Substitutions in a minibinder against a Romboutsia S1 motif protein

A methionine on a strand, flanked by leucine and tyrosine, marks the binding site on this target, an S1 motif domain-containing protein from Romboutsia. All structures here were computed, and every verdict on binding comes from a prediction of the interface, not from a measurement.

Target sequence: MINKLKKALDNQESIKATVLMYGETDFFEEEVFILGDNPLICIPKKELQYLNPIDYIGKSVEYIPVEINEEKNIVIGKISKGINHYMYPLENEEDIKLDTEMEGVIRDLFPTGCFIPIFPGKDALCYFSQHINKNIDIEEGSKVLFTINKNCDGKFRGKVVEILK

Starting 65-residue binder: LKELVRQVREQARILARYGPRNKVTAARFMVALNETENSGLSDELKRMLYEFFLKALKELVRQAQ

This is the structural model for those sequences.
Amino acid sequence: MINKLKKALDNQESIKATVLMYGETDFFEEEVFILGDNPLICIPKKELQYLNPIDYIGKSVEYIPVEINEEKNIVIGKISKGINHYMYPLENEEDIKLDTEMEGVIRDLFPTGCFIPIFPGKDALCYFSQHINKNIDIEEGSKVLFTINKNCDGKFRGKVVEILK
Amino acid sequence: LKELVRQVREQARILARYGPRNKVTAARFMVALNETENSGLSDELKRMLYEFFLKALKELVRQAQ
């Protein structure tokens, strides 16, 4: 197992994994995501500091090994795919302008709408407008044009105006 | 381990009834649970993960109520 990860580290190869949990461990002073064991595969939360970790439990990601500790049987990695924290349309809450169109990326999808990250640690619950053809290529990672129409005590609500390609 | 898995599934089902964000979160936890259950992960890690899922879901249910 570790030898395969050494190859991936040397070649900077991405490995598919599922985020299983987050939390503190005896080996790190900060929270980490745990992706597997033998070896224990960890992503330090500081690599993902702009994310709400609960939103990523069960999410499929890819990581690249960065450091291998054979003695403790621990591998430290960084996310290479499946989380895109620098795609936020805004930097903070003060930048929000209600009813103004913005480009965003769908993080989570359900039949009537989606969650779109808007700035670090925050997303908007957006419903599809009546004129969107939901049968055409809507998936997690799709680019959309959307608006934020309500702020209910930090819970942002909006609508998807158009699916962008 | 089976009893922990049962309890995790129950809490996820309860959470899913409290709005679309909680429904998505519950579905995500069910993905992680299924991956863990069907994995070659050690029994020690599986138990740790099931306990984490259960604790997190119970807190989310409590907050949703």

Substitutions always refer to the binder, and each mutant was built from and compared with the current lead, initially the starting design.

The first mutant was p.Ser42Tyr + p.Phe52Tyr. Ser42, in a loop, had hydrogen-bonded to target Asp37, while Phe52, in helix 3, lay against target Met21 and Ile57. Computed binding was about unchanged. Tyr42 made no lasting contact, whereas Tyr52 added a hydrogen bond to the backbone of target Tyr22, so a loss and a gain may have cancelled.

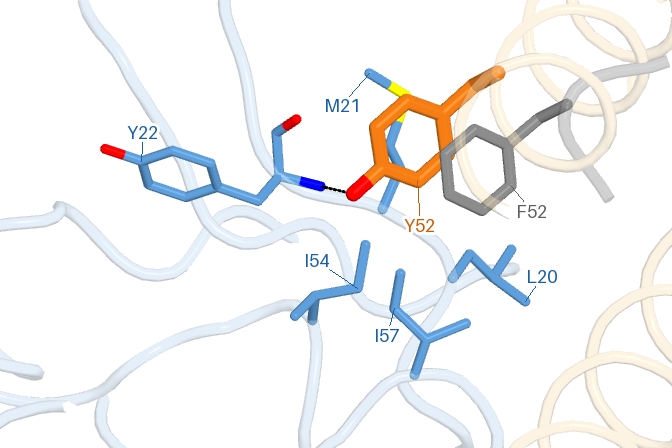
The p.Phe52Tyr substitution, with the old side chain gray, the new one orange, and target residues including Met21, Tyr22 and Ile57 blue. In every panel, a dashed line is a polar contact in that particular model; a bond that most other predictions lack is treated as absent in the text.

In helix 3, p.Leu49Ala shortened a side chain resting on target Leu20 and Met21. The mutant ranked about level and was not kept. Ala49 only grazed Met21, suggesting that leucine's extra bulk contributed little.

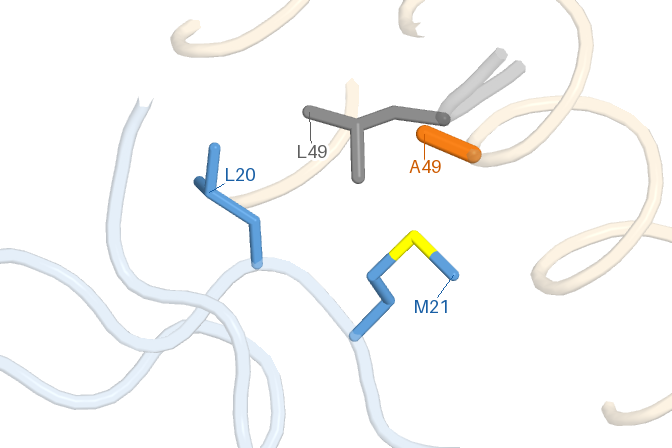
The p.Leu49Ala substitution beside target Leu20 and Met21.

In helix 2, p.Arg28Glu reversed a charge that had formed a salt bridge with target Asp108 while lying near target Lys59. The calculation strongly disfavored it. The binder could not be placed reliably, plausibly because attraction to Asp108 had become repulsion.

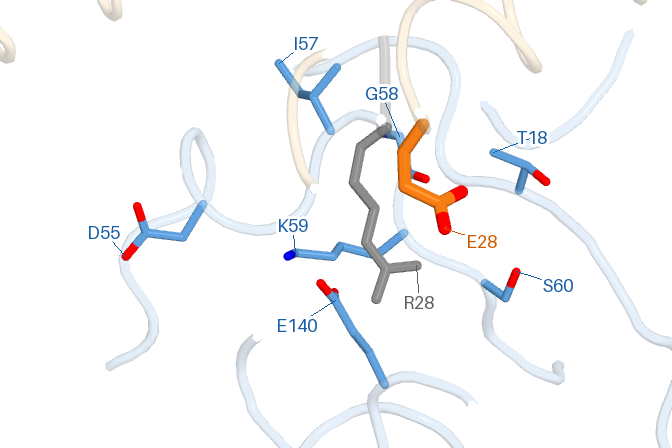
The p.Arg28Glu substitution with target Asp55, Gly58 and Lys59.

Next, p.Val31Gln replaced a helix 2 valine seated against target Gly58. Computed binding went down. Gln31 made only marginal contact there. Glycine leaves its backbone exposed, and a compact nonpolar group probably covered it better than a flexible polar one.

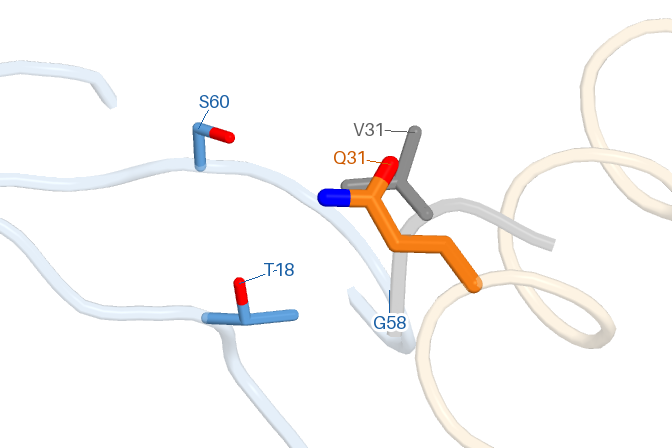
The p.Val31Gln substitution near target Thr18, Gly58 and Ser60.

The mutant p.Arg28Ala + p.Glu35Asp changed the helix 2 partners of target Asp108 and Thr18, respectively. It ranked far worse. No dependable binding arrangement emerged. Loss of the salt bridge would fit both Arg28 mutants, although Asp35 could also have been responsible here.

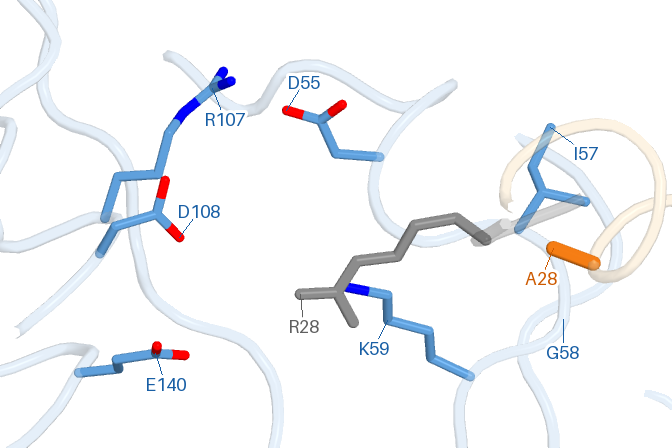
The p.Arg28Ala substitution with target Lys59, Arg107 and Asp108.

With p.Arg21Asp, helix 2 exchanged an arginine that had touched target Phe115 and paired with target Asp123, close to the target's positive Arg107. This was predicted to improve binding, and the mutant became the current lead. Asp21 contacted target Leu125 and formed a salt bridge with target Arg157. Finding a new partner while escaping a like charge may explain the gain.

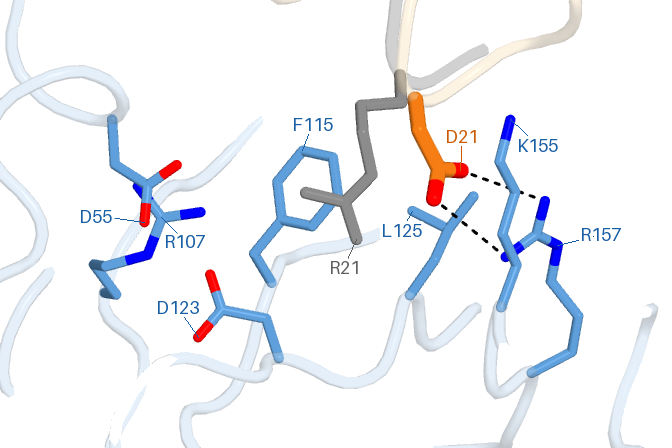
The p.Arg21Asp substitution among target Arg107, Asp123, Leu125 and Arg157.

The pair p.Phe29His + p.Phe53Arg altered a helix 2 ring lying on target Ile54 and Ile57 and a helix 3 ring skimming target Leu20 and Ile57. Computed binding fell sharply. The binder's position became uncertain. Polar groups probably suited this greasy patch poorly, but neither substitution was tested alone.

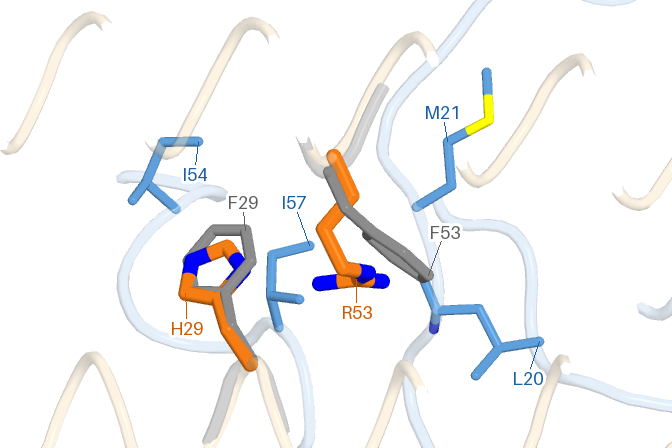
The p.Phe29His + p.Phe53Arg mutant laid onto the earlier design's pose, with target Leu20, Met21, Ile54 and Ile57.

In p.Asp21Tyr + p.Glu35Leu, the outgoing aspartate had met target Leu125 and Arg157, and the glutamate target Thr18. The ranking hardly moved, and the current lead stayed. Tyr21 lay against target Phe115, Leu125 and Lys155, perhaps making up for the salt bridge with packing, while Leu35 still reached Thr18.

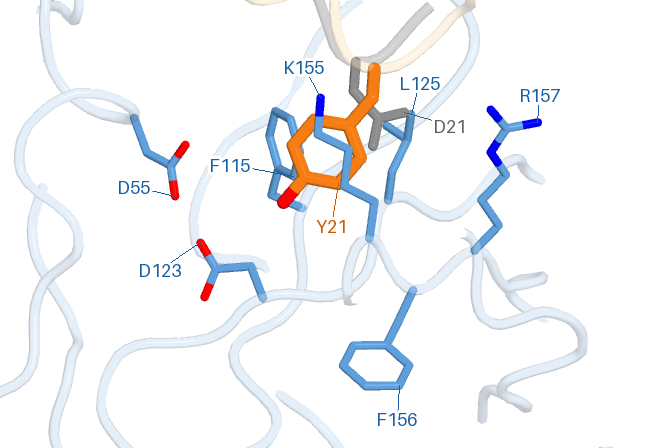
The p.Asp21Tyr substitution with target Phe115, Leu125, Lys155 and Arg157.

The mutant p.Asn22Gln + p.Phe52Trp enlarged a helix 2 residue brushing target Lys155 and the ring on target Met21 and Ile57. It was predicted to bind more weakly. Gln22 remained peripheral, and Trp52 additionally reached target Tyr22 and Ile54, hydrogen-bonding to the Tyr22 backbone. However, binder Arg28 lost contact with target Gly58, and binder Met48 with target Met21, so the bigger ring may have disturbed the surrounding fit.

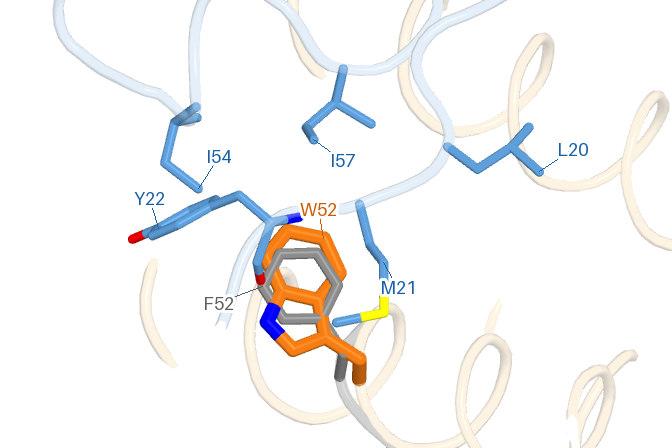
The p.Phe52Trp substitution with target Met21, Tyr22, Ile54 and Ile57.

Then came p.Leu41Phe + p.Leu45Phe. In the current lead, loop residue Leu41 touched target Asp37, and Leu45 in helix 3 had no consistent partner. Computed binding went up, and both substitutions were carried forward. Phe41 covered target Leu20, Gly36 and Asp37, and Phe45 met target Ile34, Gly36, Asp37 and Leu40. Together the rings probably filled space that the leucines had left open.

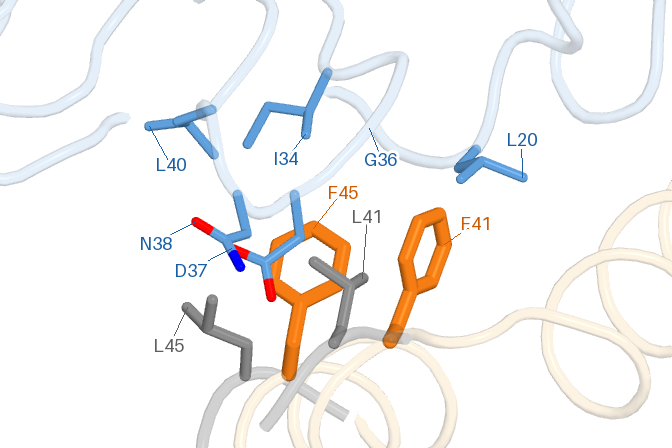
The p.Leu41Phe + p.Leu45Phe substitutions with target Leu20, Ile34, Gly36, Asp37 and Leu40.

The mutant p.Ser42Arg + p.Leu49Ala changed a serine by now only grazing target Asp37 and the leucine on target Leu20 and Met21. It was favored by the calculation and became the current lead. Arg42 made a salt bridge and a backbone hydrogen bond to Asp37, Ala49 touched Met21, and binder Phe45 gained contact with Leu20 and Met21. Alanine's earlier neutrality points toward Arg42 as the cause, although Ala49 may now have made room for Phe45.

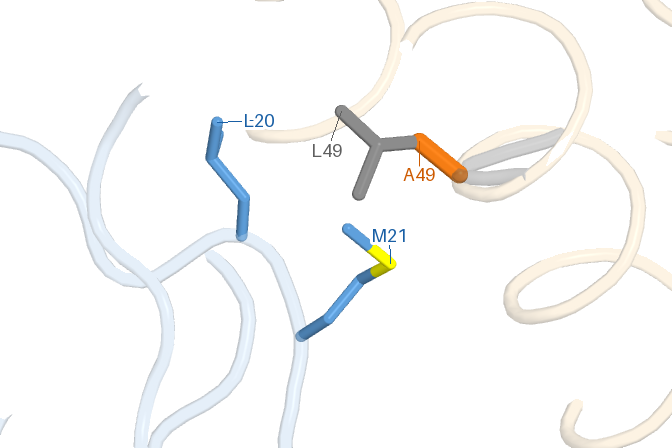
The p.Leu49Ala substitution next to target Leu20 and Met21.

In p.Glu35Asp + p.Arg42Ile, the glutamate had lain along target Thr18 and Leu20, and the arginine had paired with target Asp37. Predicted binding was greatly impaired. Asp35 hydrogen-bonded to Thr18 but no longer reached Leu20, and Ile42 found no stable partner. Shorter reach, the lost charge pair or both could account for this.

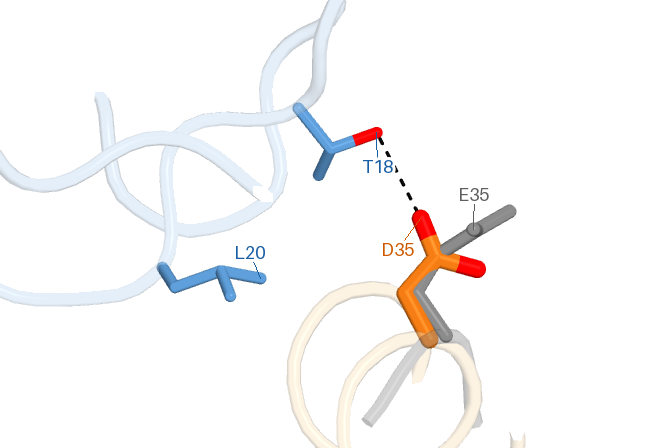
The p.Glu35Asp substitution beside target Thr18 and Leu20.

The pair p.Phe41Met + p.Phe52Lys replaced one ring on target Leu20, Gly36 and Asp37 and another on target Met21, Tyr22 and Ile57. This mutant ranked far below the current lead. Met41 kept the same partners, but Lys52 lost Ile57, and binder Phe45 lost Leu20 and Gly36. Placing a charge on nonpolar surface was a likely cost, though the methionine's share is unknown.

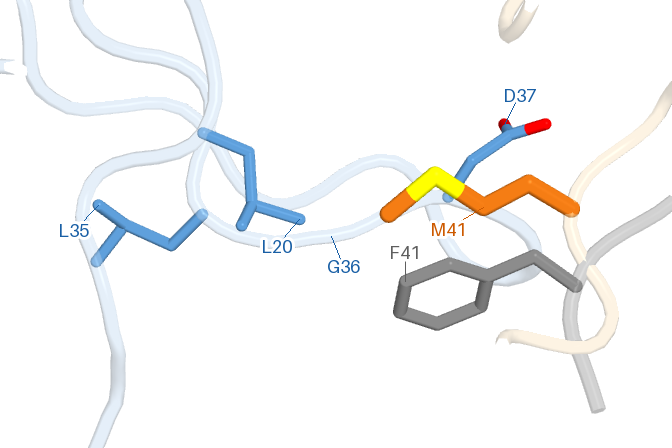
The p.Phe41Met substitution with target Leu20, Gly36 and Asp37.

In p.Phe45Tyr + p.Phe53Ala, Phe45 had spanned target Leu20, Met21, Ile34, Gly36, Asp37 and Leu40, while Phe53 lightly touched target Leu20 and Ile57. Computed binding dropped steeply. Tyr45 retained only Asp37 and Leu40, and Ala53 had no regular target contact. The hydroxyl may have been hard to bury, or removing Phe53 may have loosened the binder's own packing.

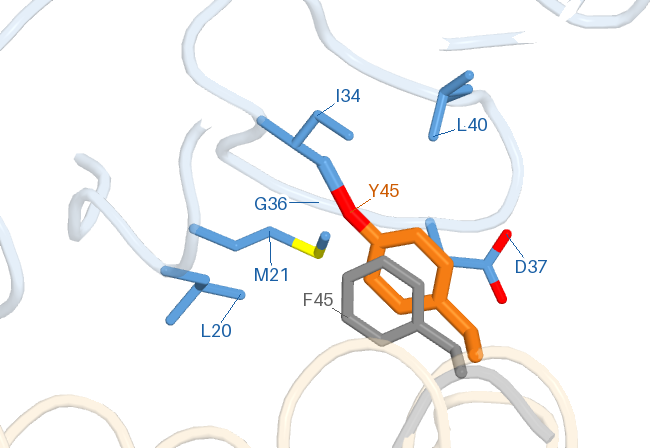
The p.Phe45Tyr substitution with target Leu20, Met21, Ile34, Asp37 and Leu40.

In helix 2, p.Ala32Tyr enlarged a residue in faint contact with target Val19, Leu20, Ile57 and Gly58. It was predicted to bind far more weakly. The calculation settled on no trustworthy complex, suggesting that the alanine occupied a gap too tight for a ring.

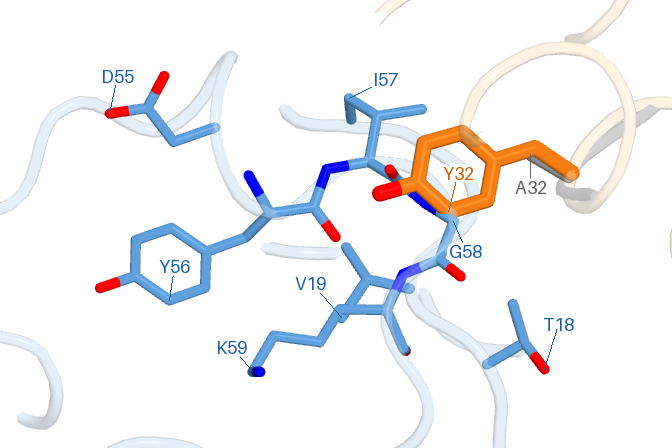
The p.Ala32Tyr mutant laid onto the earlier design's pose, with target Val19, Ile57 and Gly58.

The mutant p.Ala32Tyr + p.Phe41Glu combined that substitution with an acid in place of the ring on target Leu20, Gly36 and Asp37. It too was heavily disfavored. Its placement was again unreliable. Glu41 might have repelled Asp37, but Tyr32 alone had already produced such an outcome.

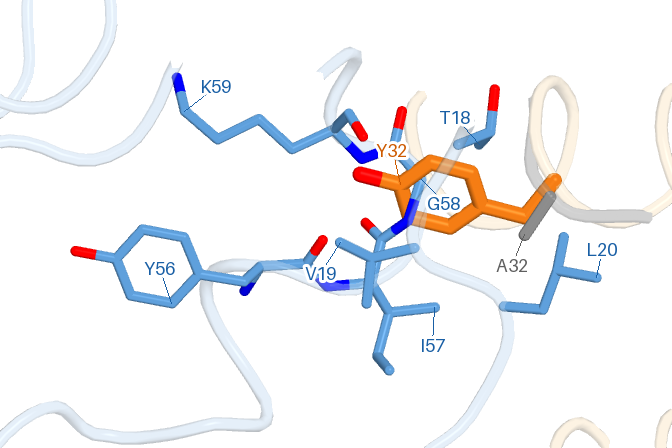
The p.Ala32Tyr substitution in the double mutant, laid onto the earlier design's pose, with target Val19, Leu20, Ile57 and Gly58.

The best design overall carried p.Arg21Asp + p.Leu41Phe + p.Ser42Arg + p.Leu45Phe + p.Leu49Ala. It ranked far better than the start, and its interface was predicted with confidence.

Final sequence: LKELVRQVREQARILARYGPDNKVTAARFMVALNETENSGFRDEFKRMAYEFFLKALKELVRQAQ

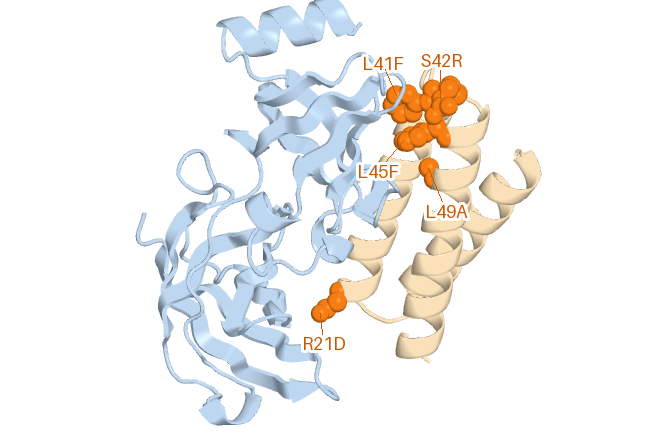
The whole final complex, with the target pale blue, the binder pale orange, and side chains that differ from the start as orange spheres.

The predictions favored a binder that covered the target's nonpolar surface with phenylalanines: at 41 and 45 over Leu20 and the region from Ile34 to Leu40, at 52 over Met21 and Ile57, and at 29 over Ile54 and Ile57. Around these they favored complementary charges, with binder Arg28 facing target Asp108, binder Arg42 facing target Asp37, and binder Asp21 facing target Arg157. Tyrosine at 21 or 52 and leucine at 35 appeared tolerable, though only within double mutants.

The predictions also favored compact binder residues, Val31 and Ala32, opposite target Gly58, and alanine sufficed at 49. They argued directly against glutamate at 28, glutamine at 31 and tyrosine at 32. Less certainly, since the evidence came from paired substitutions, they argued against aspartate at 35, isoleucine at 42, tryptophan at 52, removal of Phe53, and charged or polar groups in the middle of the aromatic patch.